Fitting a nanobody to ribosomal protein uS17c

The target is small ribosomal subunit protein uS17c from a flowering plant, possibly just one domain: MKPVIGMVVSNKMQKSVVVAVDHLFHHKLYNRYVKRTSKFMAHDENNECNIGDRVRLDPSRPLSKRKHWVVAEILKKARIYVPPSAKSSESSTNA

The starting binder is a 113-residue nanobody: QVQLQESGGGLVQPGGSLRLSCAASGTFDDNSELGWYRQAPGKERELVASIYNYDDKDYAESVEGRFTISRDNVKNTLYLQMNSLKPEDTAMYYCRDMLYNSWGQGTQVTVSS

Predicted starting complex, target first:
């Protein structure tokens, strides 16, 4: 299995996160990228991940029924919640 | 996994420009994060710029507005355009494929009068 990169979308569980992984592929007919998103449960030993962090997940032996991934590195820390005051197009904070 | 080789370093005067290249032995994964790091003598290696999925770029505060990262998946090459160079930018520069945790061997950039 190969590693994946994604964004943390849940960190409510101890030592576990849910990571949304986008897979981009090039659609030749339209010369565009098509995105597919999958969610994986991953082990976060030190509870270091926050929602919005971009992480690399390495495959691991099953740690539990659903947890076959480990957070290997946090590649980009989520910034503090950025209100849309700088740009009105980002005002949908409830979505 | 790809093997990485940096090039384009050299000696340049303050205010000058350089373009670093990182050639890959194979195809970069479309879903990889790619980055440039640097290490100055006596300092820790630091992330300078990264690019994720072609359009999610990040820069260290010290280089923002001066450096531009880009990738070319046809040529399997990562670039760093460095403008308005300062002596503080002197370092060994490394490229990294963060998905596979692969590093190049580095290229030296020296900014001095």
């Amino acid at each position: 299995m190969k590693p994946v990169i994604g964004m943390v979308v849940s960190n409510k569980m101890q030592k576990s996160v849910v990571v949304a992984v986008d897979h981009l592929f090039h659609h030749k007919l339209y010369n565009r990228y098509v995105k597919r998103t999958s969610k994986f449960m991953a082990h976060d030993e030190n509870n270091e991940c926050n929602i919005g962090d971009r992480v690399r997940l390495d495959p691991s032996r099953p740690l539990s029924k659903r947890k076959h991934w480990v957070v290997a590195e946090i590649l980009k820390k989520a910034r503090i919640y950025v209100p849309p005051s700088a740009k009105s197009s980002e005002s949908s904070t409830n979505a | 996994q790809v093997q990485l080789q940096e090039s384009g370093g050299g000696l340049v005067q303050p205010g000058g420009s350089l373009r670093l290249s990182c050639a890959a032995s194979g195809t970069f994964d479309d879903n990889s994060e790619l980055g440039w790091y640097r290490q100055a003598p006596g300092k820790e290696r630091e992330l300078v710029a990264s690019i994720y999925n072609y359009d999610d770029k990040d820069y260290a505060e010290s280089v923002e507005g001066r450096f531009t990262i880009s990738r070319d998946n046809v040529k399997n090459t990562l670039y760093l355009q460095m403008n308005s160079l300062k002596p503080e930018d002197t370092a060994m520069y490394y490229c990294r494929d963060m998905l596979y945790n692969s590093w190049g061997q580095g290229t030296q950039v020296t900014v001095s009068s």

The site lies mostly on strands, where the target's hydrophobic I5, L24 and L75 mix with charged R54, E73 and K76. Numbering runs sequentially along each chain, not by an antibody scheme. Every structure and effect on binding here is computed, not measured. Each design builds on the best design so far and is compared with it.

Do D30E, Y54W and N101Q leave binding better or worse? Result: worse, by prediction. Binder W54 gains contact with target Y33, while E30 and Q101 stay peripheral. Binder M98 loses its backbone hydrogen bond to target R56, which may outweigh the gains. The starting design stays.

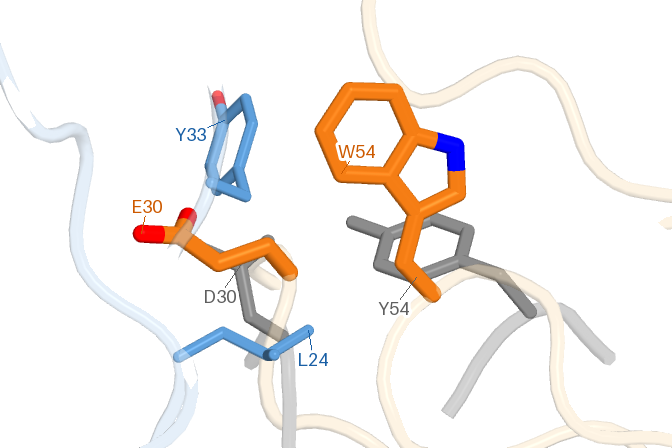
D30E and Y54W near target L24 and Y33, with old side chains gray, new ones orange and target residues blue. Here and below, any dashes link polar atoms that lie close in one sampled model; the discussion ignores those that don't recur across predictions.

Will the target be bound less tightly after E33Y, Y54R and Y100H? Result: no, more tightly in the model. In CDR1, binder Y33 trades a salt bridge with target R54 for packing against I5, R54 and L75, a patch that plausibly suits a ring. In CDR2, binder R54 hydrogen-bonds to target Y33, while H100 in CDR3 lets go of target P3. All three mutations carry forward.

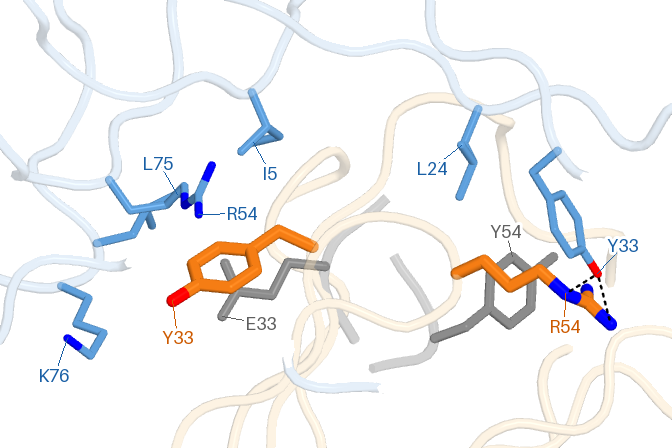
E33Y and Y54R with target I5, Y33, R54 and L75.

Do N31R and N101Y raise binding? Result: they don't; predicted binding falls sharply. No reliable complex emerges to explain why. Binder N31 had hydrogen-bonded to the target backbone at I5 and D22, a close fit that arginine may be too long for.

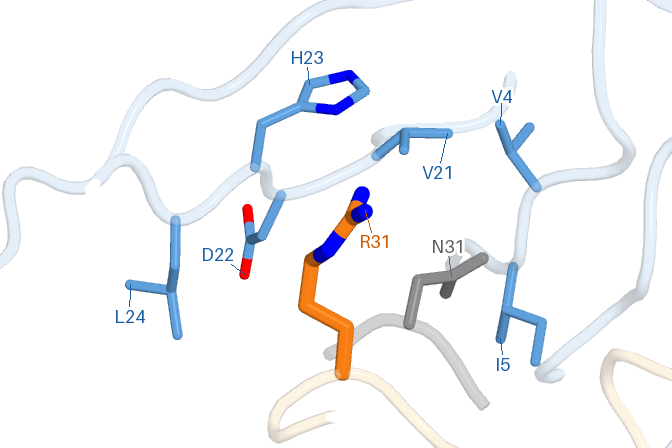
N31R with target I5, D22 and H23.

What happens if we go with Y33W and D58Q? Result: predicted binding gets much weaker. The binder's placement is uncertain. Tryptophan may crowd the tyrosine's patch, and glutamine lacks the charge that paired binder D58 with target K76 and R79.

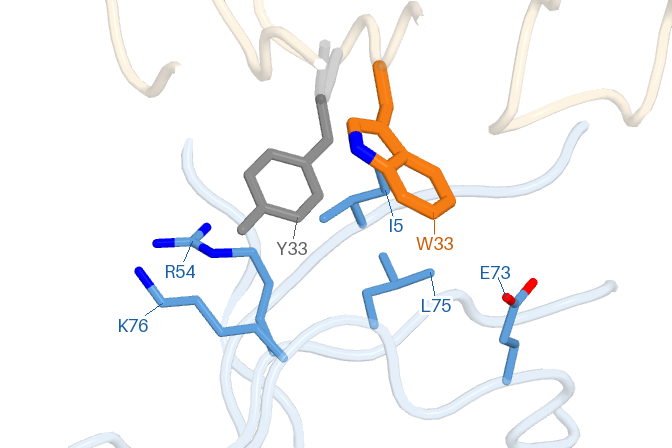
Y33W with target I5, R54 and L75.

Is binding better or worse with N31K and Y59Q? Result: far worse, as modelled. Binder K31 still bonds to the backbone of target D22 but loses I5 and H23. Binder Q59 keeps its backbone bond to target R79, making the lysine the likelier cause.

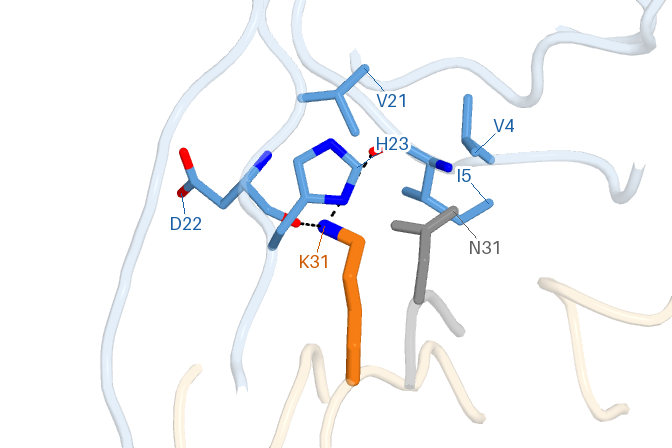
N31K beside target I5, D22 and H23.

Will Y33Q, N53R and R54I loosen binding? Result: yes, it is predicted to loosen. Binder Q33 hydrogen-bonds to target R54 but no longer covers I5, and binder I54 loses target Y33. Binder R53 preserves the asparagine's contacts, while neighboring Y52 loses its bonds to the target backbone.

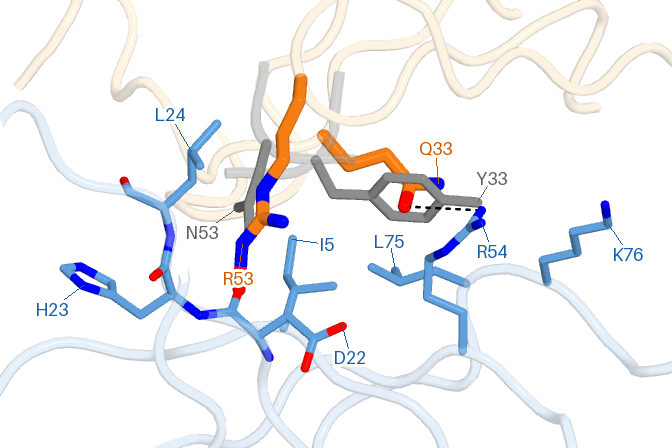
Y33Q and N53R with target I5, D22, L24 and R54.

Do Y33V, D56N and L99I strengthen binding? Result: they don't; they lower it in the model. The small valine reaches only target I5, neutral N56 gives up the salt bridge to target R54, and isoleucine loses target P3. Binder D58 picks up target R54, apparently without making up the difference.

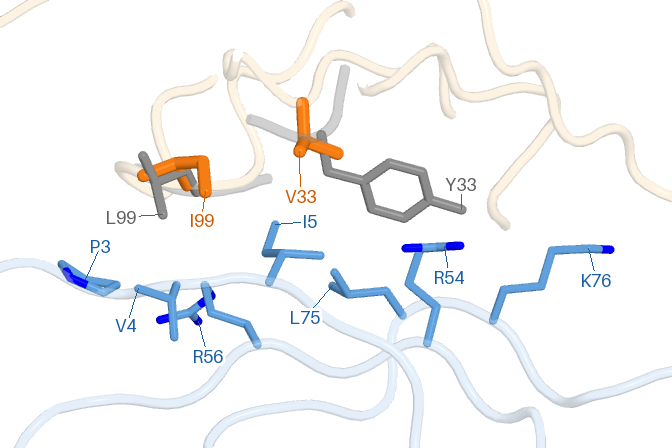
L99I and Y33V with target P3, V4, I5 and L75.

What do S32T and Y59A do to binding? Result: it is predicted to improve. Neither new residue makes much contact, and position 59 loses its backbone bond to target R79. However, binder D30 now rests against target H23 and forms a backbone-to-backbone hydrogen bond with L24, so the benefit may be indirect, through how CDR1 sits. Both mutations are kept.

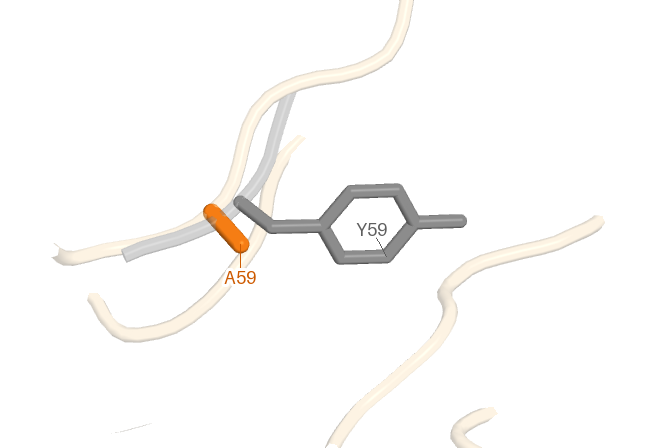
Y59A, with no target residue close enough to draw.

Do D29P, N31T and Y33F leave binding better or worse? Result: far worse, by prediction. Binder F33 keeps the tyrosine's partners and P29 has no steady contact. Binder T31 exchanges bonds to the target backbone at I5 and D22 for bonding at L24, and binder D30 loses target H23, L24 and F25, suggesting a disturbed CDR1.

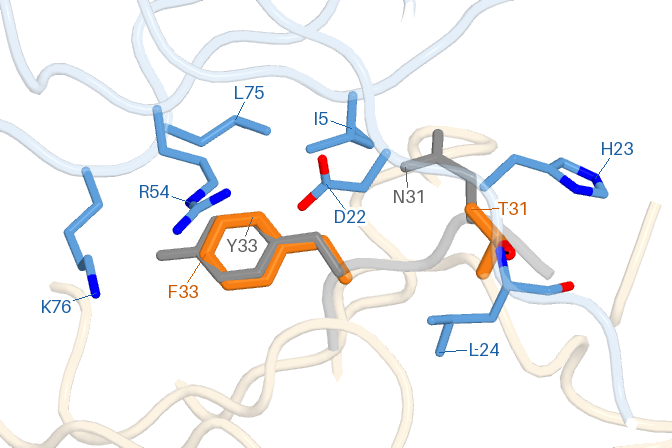
Y33F and N31T with target I5, D22, L24 and L75.

Will the target be held less tightly after N31R, Y33L and N53Q? Result: yes, much less tightly in the model. Binder R31 only grazes target I5 and H23, and binder L33 loses I5. Binder Q53 does what asparagine did, so the damage probably lies in CDR1, where D30 also loses its hold.

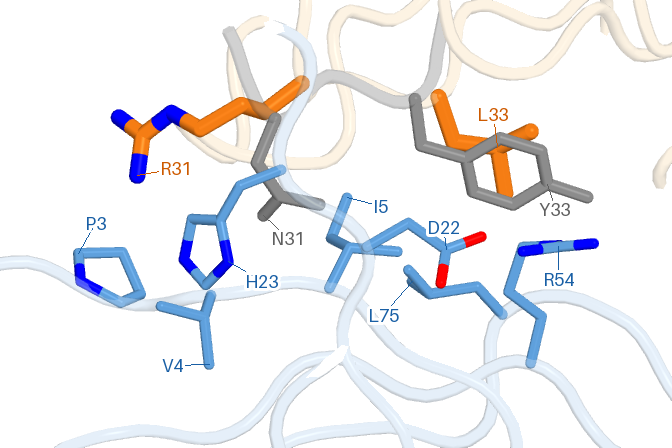
Y33L and N31R with target I5, H23, R54 and L75.

Do D29F, Y52W and L99P raise binding? Result: they don't; computed binding drops steeply. Without a dependable structure, the cause is a guess. Tryptophan lacks the hydroxyl of binder Y52, which had bonded to the target backbone, and proline may distort CDR3 where L99 lay against target P3, V4 and I5.

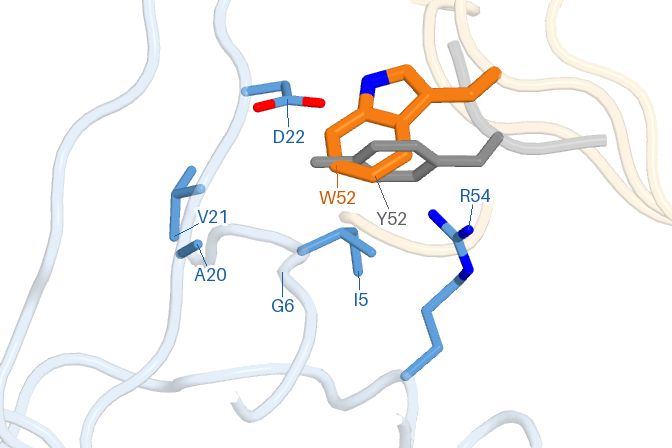
Y52W with target I5, D22 and R54.

What happens with Y33F and N53G? Result: predicted binding gets much weaker. Binder F33 retains its packing and adds target K76, but G53 loses target D22 and L24, and binder D30 detaches. Glycine may make CDR2 too flexible, though the missing tyrosine hydroxyl could also matter.

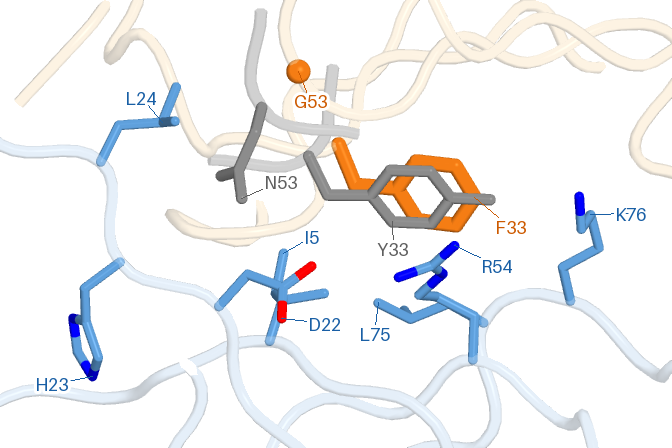
Y33F and N53G with target D22, L24, L75 and K76.

Is binding better or worse after Y33V, R54L and R96W? Result: far worse, as computed. The model cannot place the binder with confidence. The mutations remove a well-packed ring, an arginine touching target Y33 and a salt bridge to target E73, any of which could contribute.

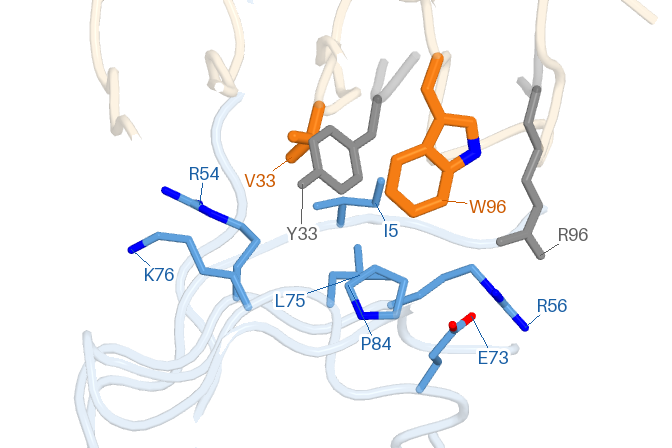
Y33V and R96W with target I5, R56, E73 and L75.

Will N31F and D58Q loosen binding? Result: yes, greatly, by prediction. Binder F31 lies against target D22, H23 and L24, but its ring cannot supply asparagine's hydrogen bonds. Binder Q58 trades the salt bridge with target K76 for a bond to the L75 backbone, and the nanobody shifts on the site.

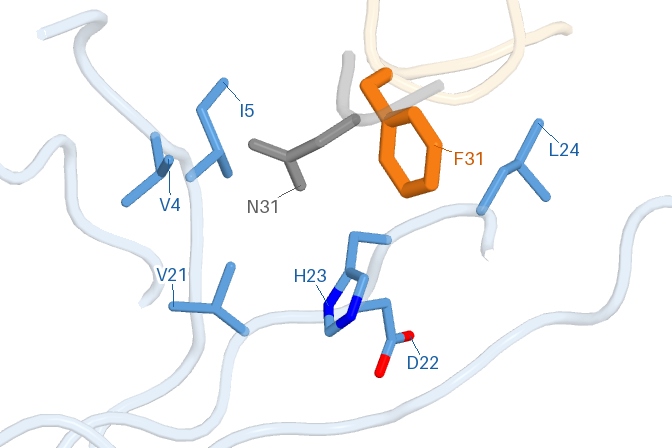
N31F with target D22, H23 and L24.

Do Y52W and N101S improve binding? Result: they don't; modelled binding is far lower. Binder W52 still touches target R54 but loses I5 and D22, backbone bonds included, and binder D30 loses its hold. Position 101 stays marginal, which points to the tryptophan.

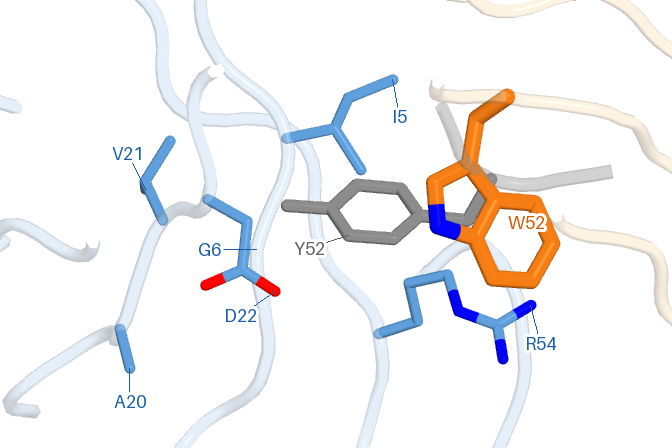
Y52W beside target I5, D22 and R54.

What if we go with Y33L and S50D? Result: predicted binding gets weaker. Binder D50 gains a salt bridge with target K76, but L33 loses target R54, and binder D30 parts from target H23, L24 and F25. The added charge pair seems not to repay those losses.

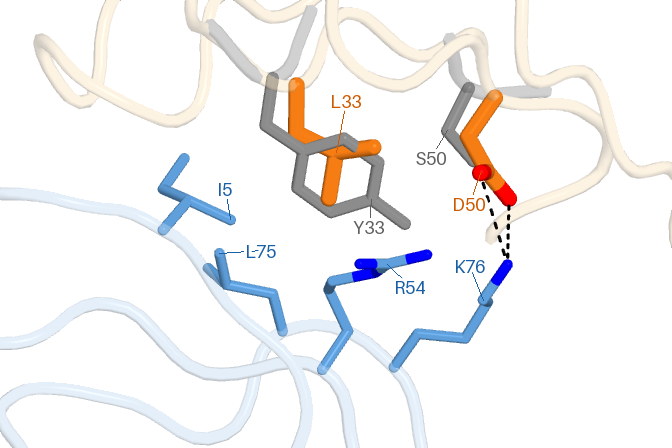
Y33L and S50D with target I5, R54, L75 and K76.

Do D30E, T32S and N53L leave binding better or worse? Result: better, in the model. The longer E30 keeps the aspartate's contacts and adds packing against target L24. Binder L53 gives up a hydrogen bond but nestles against target D22 and L24, while S32 makes no steady contact. Fuller coverage of that hydrophobic leucine may explain the gain. All three carry forward.

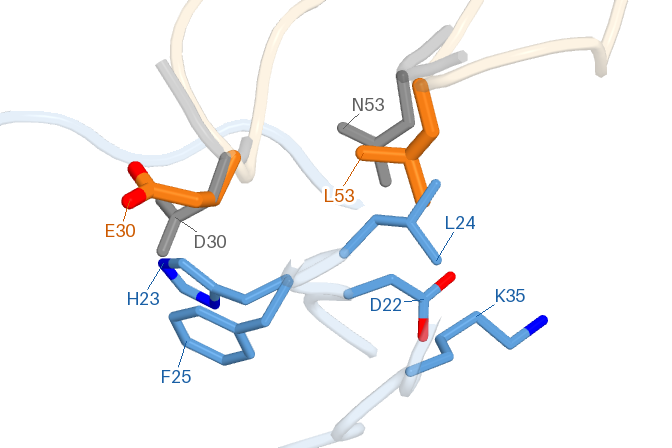
D30E and N53L with target D22, H23, L24 and F25.

Will the target be bound less tightly after N31H, Y52F and D56S? Result: yes, far less tightly, by prediction. Binder H31 and F52 keep some packing, but neither bonds to the target backbone at I5 or D22. Serine drops the salt bridge to target R54, and binder E30 loses target H23 and L24.

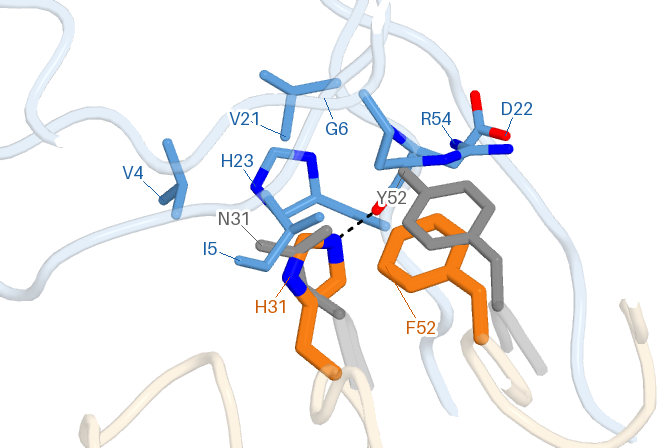
N31H and Y52F with target I5, D22, H23 and R54.

The best design overall carries D30E, E33Y, N53L, Y54R, Y59A and Y100H. It has a confidently modelled interface and is predicted to bind far better than the start: QVQLQESGGGLVQPGGSLRLSCAASGTFDENSYLGWYRQAPGKERELVASIYLRDDKDAAESVEGRFTISRDNVKNTLYLQMNSLKPEDTAMYYCRDMLHNSWGQGTQVTVSS

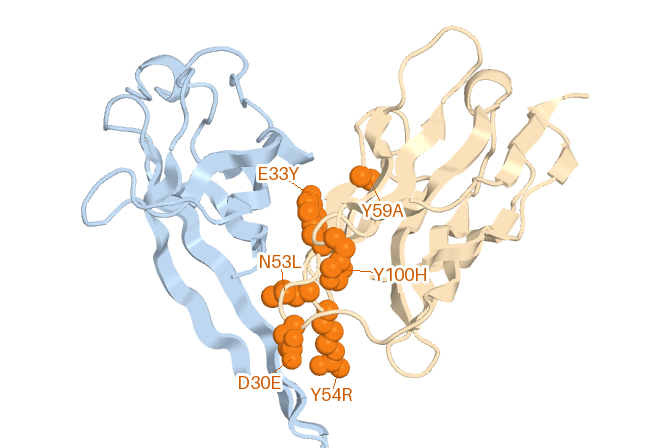
The final complex, with the target pale blue, the binder pale orange and side chains that differ from the start as orange spheres.

So what does this target want? Mutations always came in groups, so lessons about single positions are inferences. The predictions favor a compact amide at binder position 31 and a tyrosine at 52, both hydrogen-bonding to the target backbone at I5 and D22. Every design replacing either fares far worse. They also favor tyrosine at binder position 33, spanning target I5, R54 and L75.

Around that core, the predictions favor covering target L24 with binder E30, L53 and R54, and setting hydrophobic M98 against target L75 and L99 against target P3, V4 and I5. Binder acids D56 and D58 pair with target R54 and K76, and binder R96 with target E73.

The predictions argue against bulkier residues at 31 or 52, giving up the tyrosine at 33 or neutralizing those acids, and against changes that pull binder residue 30 away from target H23, L24 and F25, even when they add a contact elsewhere.